Mutating an antibody Fv against a gp18 domain-containing protein

The target is a cyanophage baseplate Pam3 plug gp18 domain-containing protein from Vibrionaceae.

Target sequence: MKVKFSFNTYYSETRVSVTLDSVGYDIELIWLDVEELWIASVYQNGRAVTEGRVVVVDMDLFGNIPNVGKLTFEGEKPNRNNIGVDCFLFYYEVSNV

Starting heavy and light chains, each numbered sequentially: VH: EVQLVESGGGLVQPGGSLRLSCAASEFTISDKWMSWVRQAPGKGLEWVSVIYNNGDTFYADSVKGRFTISRDNSKNTLYLQMNSLRAEDTGVYYCARVLIGKLDYWGQGTLVTVSS VL: DIQMTQSPSSLSASVGDRVTITCQASQDISDFLNWYQQKPGKAPKLLIFDADKLHTGVPSRFSASGSGTDFTFTISSLQPEDIATYYCHQHGTRVDTFGQGTRLEIK

Co-folded model of the target and the binder:
């Protein structure tokens, strides 16, 4: 099943707590003013699953983790103002094929 | 404007193989998800397959194991390799561009006829 | 795979009529549902995405609503150019499915 996320990007640093396939995660987005890009980090129980990943559409934030779903941004190229407008974070649940 | 042009359809016997092509223009095919959708004569639309821009692929159960979606980024072209064809695979095959679940641009289709 | 059931299978209406088509999903698909129009001999065309959002350039007489399993598509005042078959399409999983279609004719 597909899940779409909401972030409050009024702030240049924002975090949401979510449950994905019955596992709790914290997902953090930080805007880097000088670099003009977002970075994403994902934590489970305070431990980094991945950190400081440049937000690029269609890159799986869980790409190095076996047996989990896909966590990816989709839509237009990310900028400071378009997360939740025309660029969205989605989670695709694990396929049991 | 965005254009998708399918080709490679034709008459083939059951058990045979056929490769469909979909040439894209005015956008880079590797930047988008691409899908195949088919329609049997006089029937409704049936989703067939998708390829993500990262290369992952998914298939409808009716074609899984027999059809392969792929692309050649240097030719900006999507492919559907169809093996072990059956009479029920007969129909018009459309390629479509996918944007956040939307099939926003479609080709005009190519006819595949599977009959003995 | 998620099954999509459209009602009715066919429909005749007069110009100016309000037309309503429904689509039911076999499981909860949130708002991940699109509507397409296919005129005879043509490829399908996107009308509405994500349950209720009008695609660019689509006339305002087209609208839709719903979430979860039950979805409704409406033409507020039928025009002659609206003769077509209409399809719902779910994208709530990695494998998409279409409804069987609703053929719309003008009386």
């Amino acid at each position: 099943m597909k899940v779409k996320f909401s972030f409050n990007t009024y702030y240049s640093e924002t975090r949401v707590s979510v449950t994905l396939d019955s596992v709790g995660y914290d997902i953090e987005l930080i805007w880097l003013d000088v670099e003009e890009l977002w970075i994403a980090s994902v934590y489970q129980n305070g431990r980094a699953v991945t950190e400081g990943r440049v937000v690029v559409v269609d890159m799986d934030l869980f790409g190095n983790i076996p047996n989990v779903g896909k966590l990816t941004f989709e839509g237009e190229k990310p900028n400071r103002n378009n997360i939740g407008v025309d660029c969205f974070l989605f989670y695709y649940e694990v396929s049991n094929v | 404007e965005v254009q998708l042009v399918e080709s490679g359809g034709g008459l083939v016997q059951p058990g045979g193989s056929l490769r469909l092509s979909c040439a894209a223009s005015e956008f880079t095919i590797s930047d988008k998800w691409m899908s195949w959708v088919r329609q049997a004569p006089g029937k409704g639309l049936e989703w067939v397959s998708v390829i993500y821009n990262n290369g992952d692929t998914f298939y409808a159960d009716s074609v899984k194991g027999r059809f392969t979606i792929s692309r050649d980024n240097s030719k900006n072209t999507l492919y559907l390799q169809m093996n072990s064809l059956r009479a029920e695979d007969t129909g018009v095959y459309y390629c479509a561009r996918v944007l956040i679940g939307k099939l926003d641009y479609w080709g005009q289709g190519t006819l595949v006829t599977v009959s003995s | 795979d998620i099954q999509m059931t459209q009602s009715p299978s066919s429909l005749s209406a007069s110009v100016g009529d309000r037309v309503t088509i429904t689509c039911q999903a076999s499981q909860d698909i949130s708002d991940f549902l699109n509507w397409y129009q296919q005129k005879p001999g043509k490829a399908p065309k996107l009308l509405i995405f994500d349950a209720d959002k009008l695609h660019t350039g689509v006339p305002s007489r087209f609208s839709a609503s719903g979430s979860g399993t039950d979805f409704t598509f409406t033409i507020s005042s039928l025009q002659p150019e609206d003769i077509a078959t209409y399809y719902c399409h779910q994208h709530g999983t990695r494998v998409d499915t279409f409804g069987q279609g609703t053929r719309l004719e003008i009386k």

All structures and binding effects described here are computational predictions, not measurements.

The first candidate combines heavy L99→I with light F32→A, and the binder ends up with far worse predicted binding than the starting design, which remains the incumbent. Originally, heavy L99 rests against target G75, and light F32 against target K2 and F90. The mutant cannot be placed reliably on the target. Losing the aromatic ring is a plausible cause, but the effects of the two mutations cannot be separated.

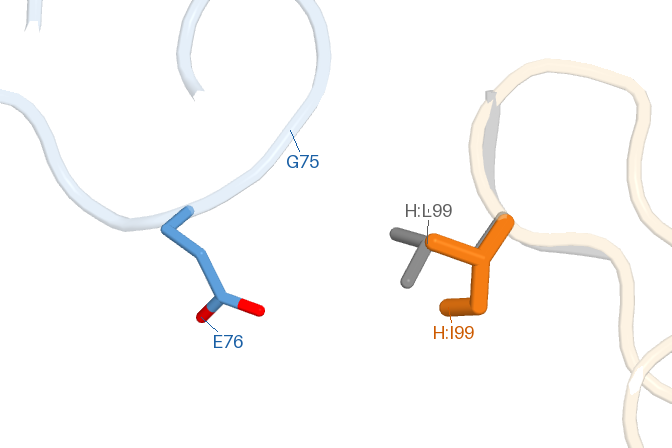
Heavy L99→I is overlaid on the earlier pose near target G75 and E76, with the old side chain gray, the new one orange and target residues blue. The close-ups each come from a single predicted structure, whose polar contacts are dashed; the text counts only contacts that most of the models share.

Carrying heavy D56→A, the binder is predicted to bind worse than the incumbent. The aspartate forms a salt bridge with target K70, which alanine cannot make. The mutant's binding position is uncertain, but the result suggests that this charge pair is worth keeping.

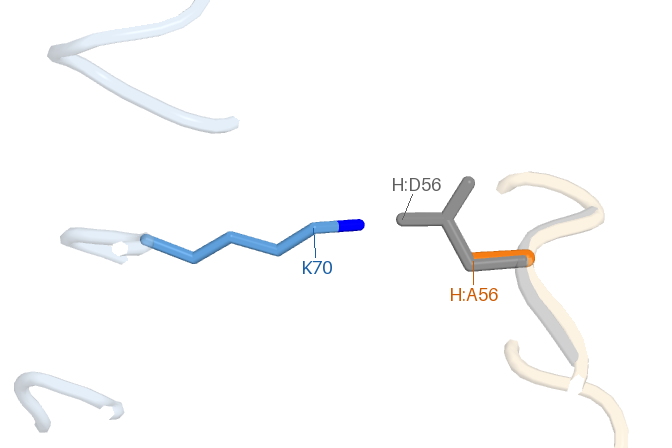
Heavy D56→A is overlaid on the earlier pose beside target K70.

With light G92→W, the binder is expected to hold the target far less strongly. The glycine hydrogen-bonds to target K2, backbone to backbone, and no dependable complex emerges once it becomes tryptophan. Such a close approach of main chains probably leaves too little room for a bulky ring system.

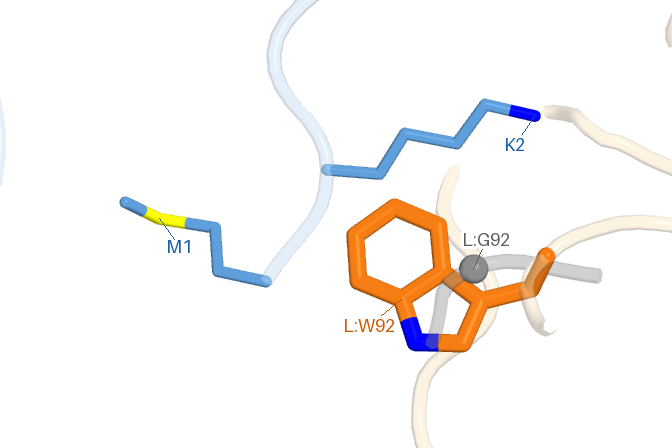
Light G92→W is shown with target M1 and K2.

Heavy N53→L is a predicted gain for binding. The asparagine lies against target D58. Leucine keeps that contact, reaches target V57 and adds a backbone hydrogen bond to target D58. A nonpolar side chain plausibly suits the valine better than an amide does. This candidate becomes the incumbent.

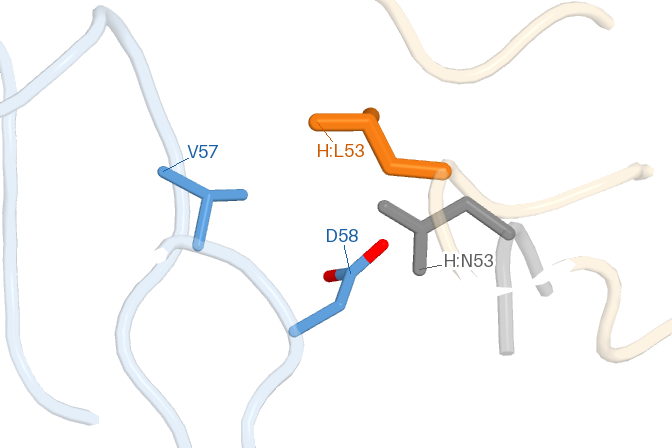
Heavy N53→L is shown with target V57 and D58.

Light R94→Y is likely a wash for modelled binding. Arginine touches target Y92, while tyrosine touches both that ring and target K70. The broader contact brings no clear benefit, so the incumbent keeps its arginine.

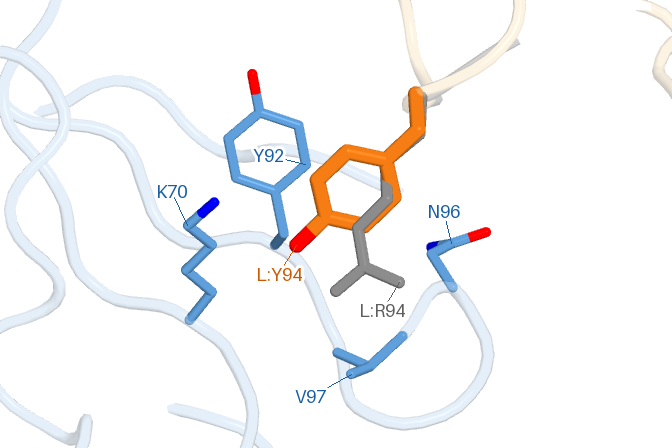
Light R94→Y is shown with target K70, Y92, N96 and V97.

The next candidate, light G92→A, is classed as neutral for predicted affinity. The backbone hydrogen bond to target K2 survives, and both the alanine and light F32 gain contact with target M1. A methyl group apparently fits here, but the mutation is not retained.

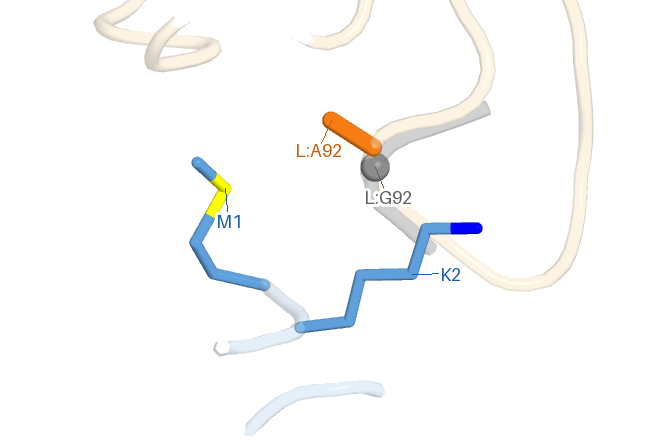
Light G92→A is shown with target M1 and K2.

As for light H91→Y together with light R94→Y, the binder ends up binding better in the prediction. Light Y91 keeps the backbone hydrogen bond to target K2 but loses the one made by the histidine side chain. Light Y94 extends the arginine's contact with target Y92 to target K70 and N96, while heavy N54 loses a backbone hydrogen bond to target D58. Because light R94→Y alone is neutral, the gain seems to need light Y91, either by itself or in combination, although the contacts do not show why. Both mutations enter the incumbent.

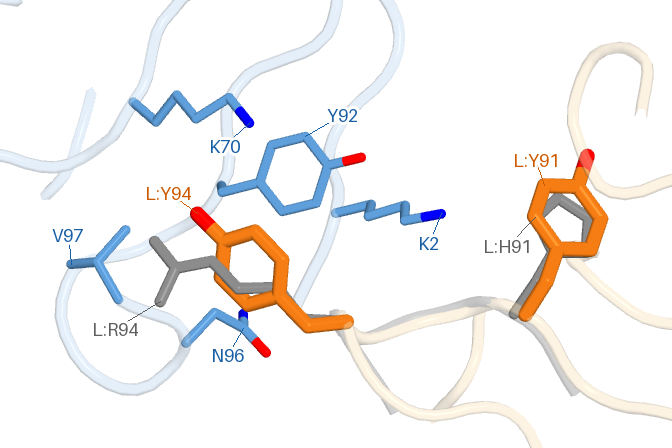
Light H91→Y and R94→Y are shown with target K2, K70, Y92, N96 and V97.

Carrying light G92→A on this new background, the binder is predicted to bind much like the incumbent. Alanine again preserves the backbone bond to target K2, and heavy Y52 loses contact with target D58 at no evident cost. Glycine stays.

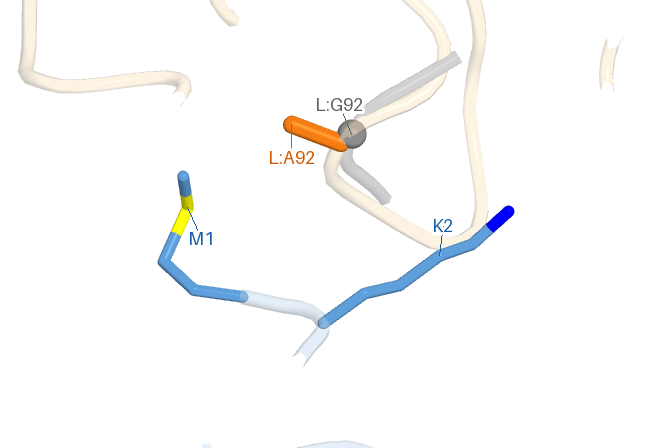
Light G92→A is shown beside target M1 and K2.

If the incumbent instead receives light G92→W, it is expected to bind far less strongly. Where glycine pairs with the backbone of target K2, tryptophan again yields no trustworthy arrangement. Taken with the tolerance of alanine, this points to a size limit.

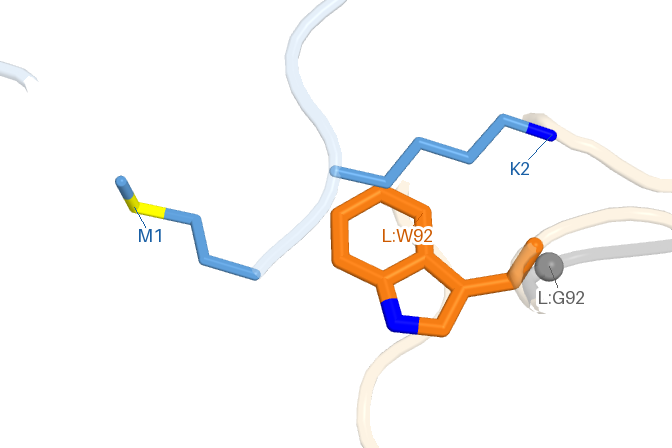
Light G92→W is shown beside target M1 and K2.

Pairing heavy L99→H with light F32→Y amounts to a large loss for computed binding. In the incumbent, heavy L99 meets target G75 and E76, and light F32 sits among target M1, K2, K4 and F90. The mutant has no well-defined placement. Both mutations add polar atoms to nonpolar side chains that pack on the target, and either or both could be responsible.

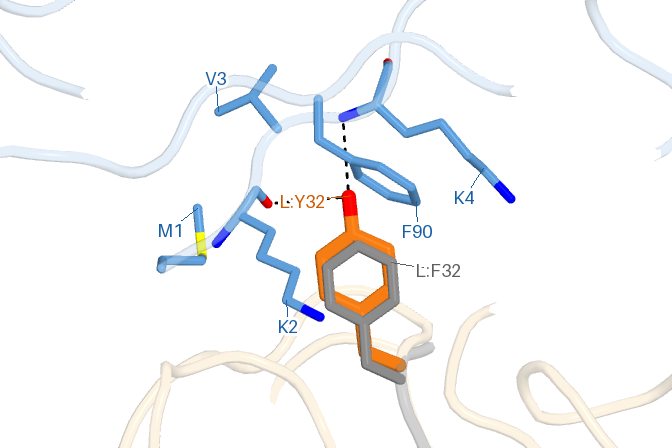
Light F32→Y is shown with target M1, K2, V3, K4 and F90.

Light Y91→D is likely a severe setback for predicted binding. Aspartate retains the backbone hydrogen bond to target K2 and even adds a salt bridge to it. Elsewhere, light I29 gains contact with target M1, and heavy Y52 parts from target D58. These changes do not explain so large a loss. One possibility is that stripping water from the carboxylate costs more than the salt bridge returns.

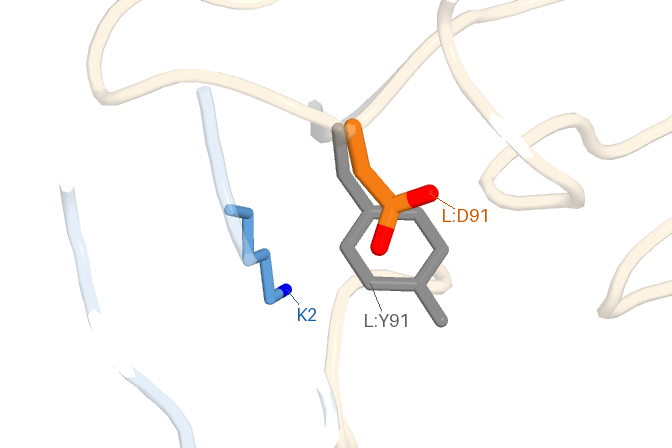
Light Y91→D is shown with target K2.

The light D28→S candidate is predicted to be affinity-neutral. Both side chains only graze target M1, which suggests a peripheral position. Neighbouring light I29 picks up contact with that methionine, but the incumbent stands.

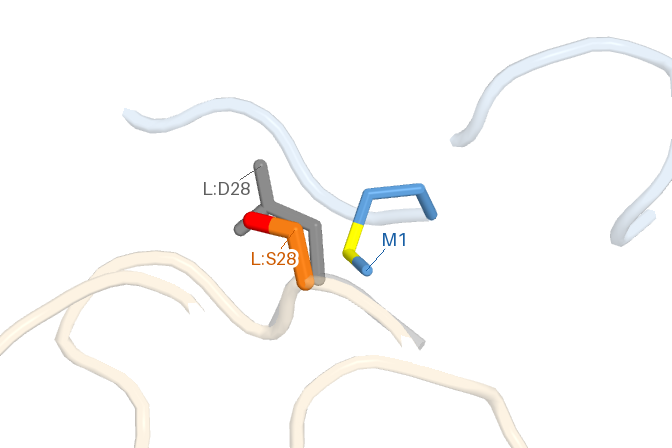
Light D28→S is shown with target M1.

With light Y94→W, the binder ends up far worse in modelled binding. Tyrosine lies against target K70, Y92 and N96, whereas tryptophan keeps target Y92 and exchanges the others for target S95. Heavy Y52 also loses contact with target D58, though that happens harmlessly with light G92→A. The larger ring probably fits this site poorly.

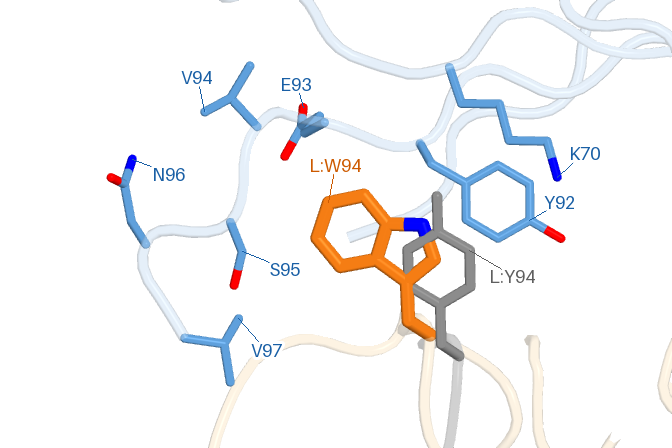
Light Y94→W is shown with target K70 and the stretch from Y92 to V97.

Carrying heavy W33→D, the binder is predicted to bind far worse than the incumbent. The tryptophan hydrogen-bonds to target D58 and rests against both it and target E74. No reliable complex is found with aspartate, which removes the large ring and would presumably be repelled by those acidic residues.

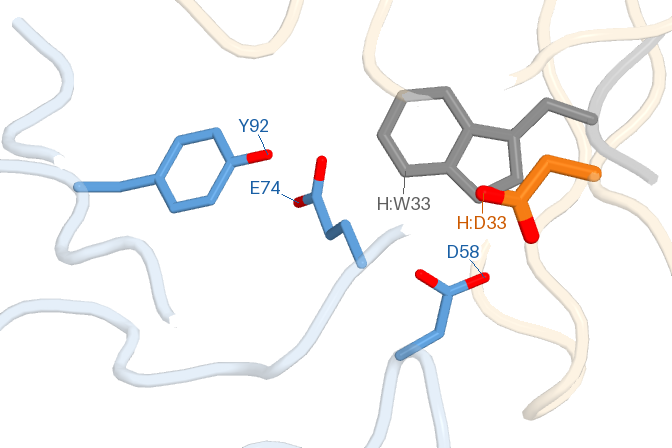
Heavy W33→D is shown with target D58, E74 and Y92.

Given light F32→P and light Y94→Q together, the binder is expected to bind far less strongly. The pair removes the ring beside target M1, K2, K4 and F90 and the ring beside target K70, Y92 and N96. Proline may also distort its loop. The resulting complex is too uncertain to read, and neither mutation can be singled out.

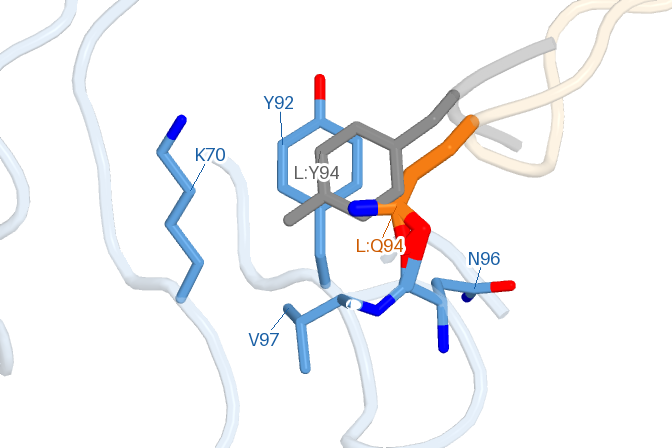
Light Y94→Q is shown with target K70, Y92, N96 and V97.

Heavy I100→T with light D28→E is a loss for predicted binding. Threonine keeps the isoleucine's contacts with target F88 and F90 but gives up target G75 and D86. The glutamate settles against target M1, which the aspartate only brushes, and light Y94 loses target N96. Reduced nonpolar packing at heavy 100 is a reasonable explanation, though neither mutation is tested alone.

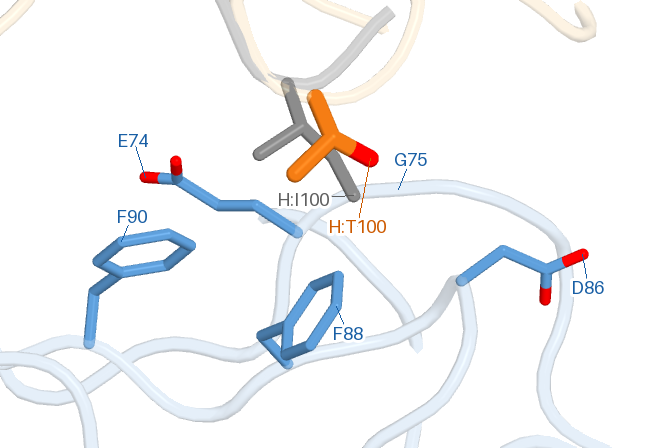
Heavy I100→T is shown with target E74, G75, D86, F88 and F90.

Heavy W33→R is likely an improvement in computed binding. Where tryptophan offers packing and a hydrogen bond, arginine forms salt bridges with target D58 and E74, still lies against the latter, and hydrogen-bonds to target Y92. It also comes near the positive charge of target K2, but pairing with the acids appears to outweigh that repulsion. This reading agrees with the poor result for aspartate at the same position. The candidate becomes the incumbent.

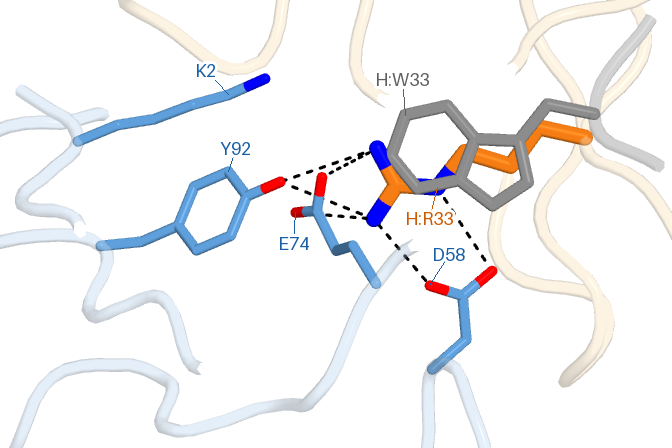
Heavy W33→R is shown with target K2, D58, E74 and Y92.

The best design overall carries heavy W33→R, heavy N53→L, light H91→Y and light R94→Y. Its interface is modelled with confidence, and it is predicted to bind far better than the starting design.

Final sequences: VH: EVQLVESGGGLVQPGGSLRLSCAASEFTISDKRMSWVRQAPGKGLEWVSVIYLNGDTFYADSVKGRFTISRDNSKNTLYLQMNSLRAEDTGVYYCARVLIGKLDYWGQGTLVTVSS VL: DIQMTQSPSSLSASVGDRVTITCQASQDISDFLNWYQQKPGKAPKLLIFDADKLHTGVPSRFSASGSGTDFTFTISSLQPEDIATYYCHQYGTYVDTFGQGTRLEIK

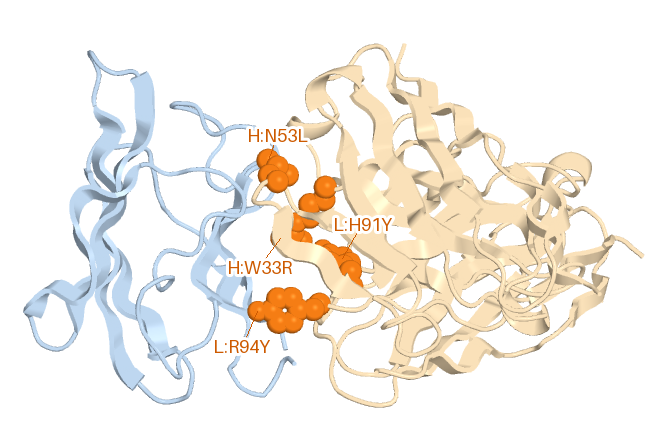
The final complex is shown with the target pale blue, the binder pale orange and the side chains that differ from the start as orange spheres.

On the heavy chain, the predictions favor complementary charges supported by nonpolar packing. Arginine at heavy 33 pairs with target D58 and E74, and aspartate at heavy 56 with target K70. Leucine suits heavy 53, beside target V57. Heavy L99 covers target G75 and E76, and heavy I100 meets target F88 and F90, although the case for keeping these two rests on paired mutations.

On the light chain, the predictions favor a small residue at 92, glycine or alanine, whose backbone can bond to target K2, along with tyrosines at light 91 and 94 together. Light F32, against target K2, K4 and F90, also appears worth preserving, again on paired evidence. The changes to avoid are aspartate at heavy 33 or light 91, tryptophan at light 92 or 94, and removal of the acid at heavy 56.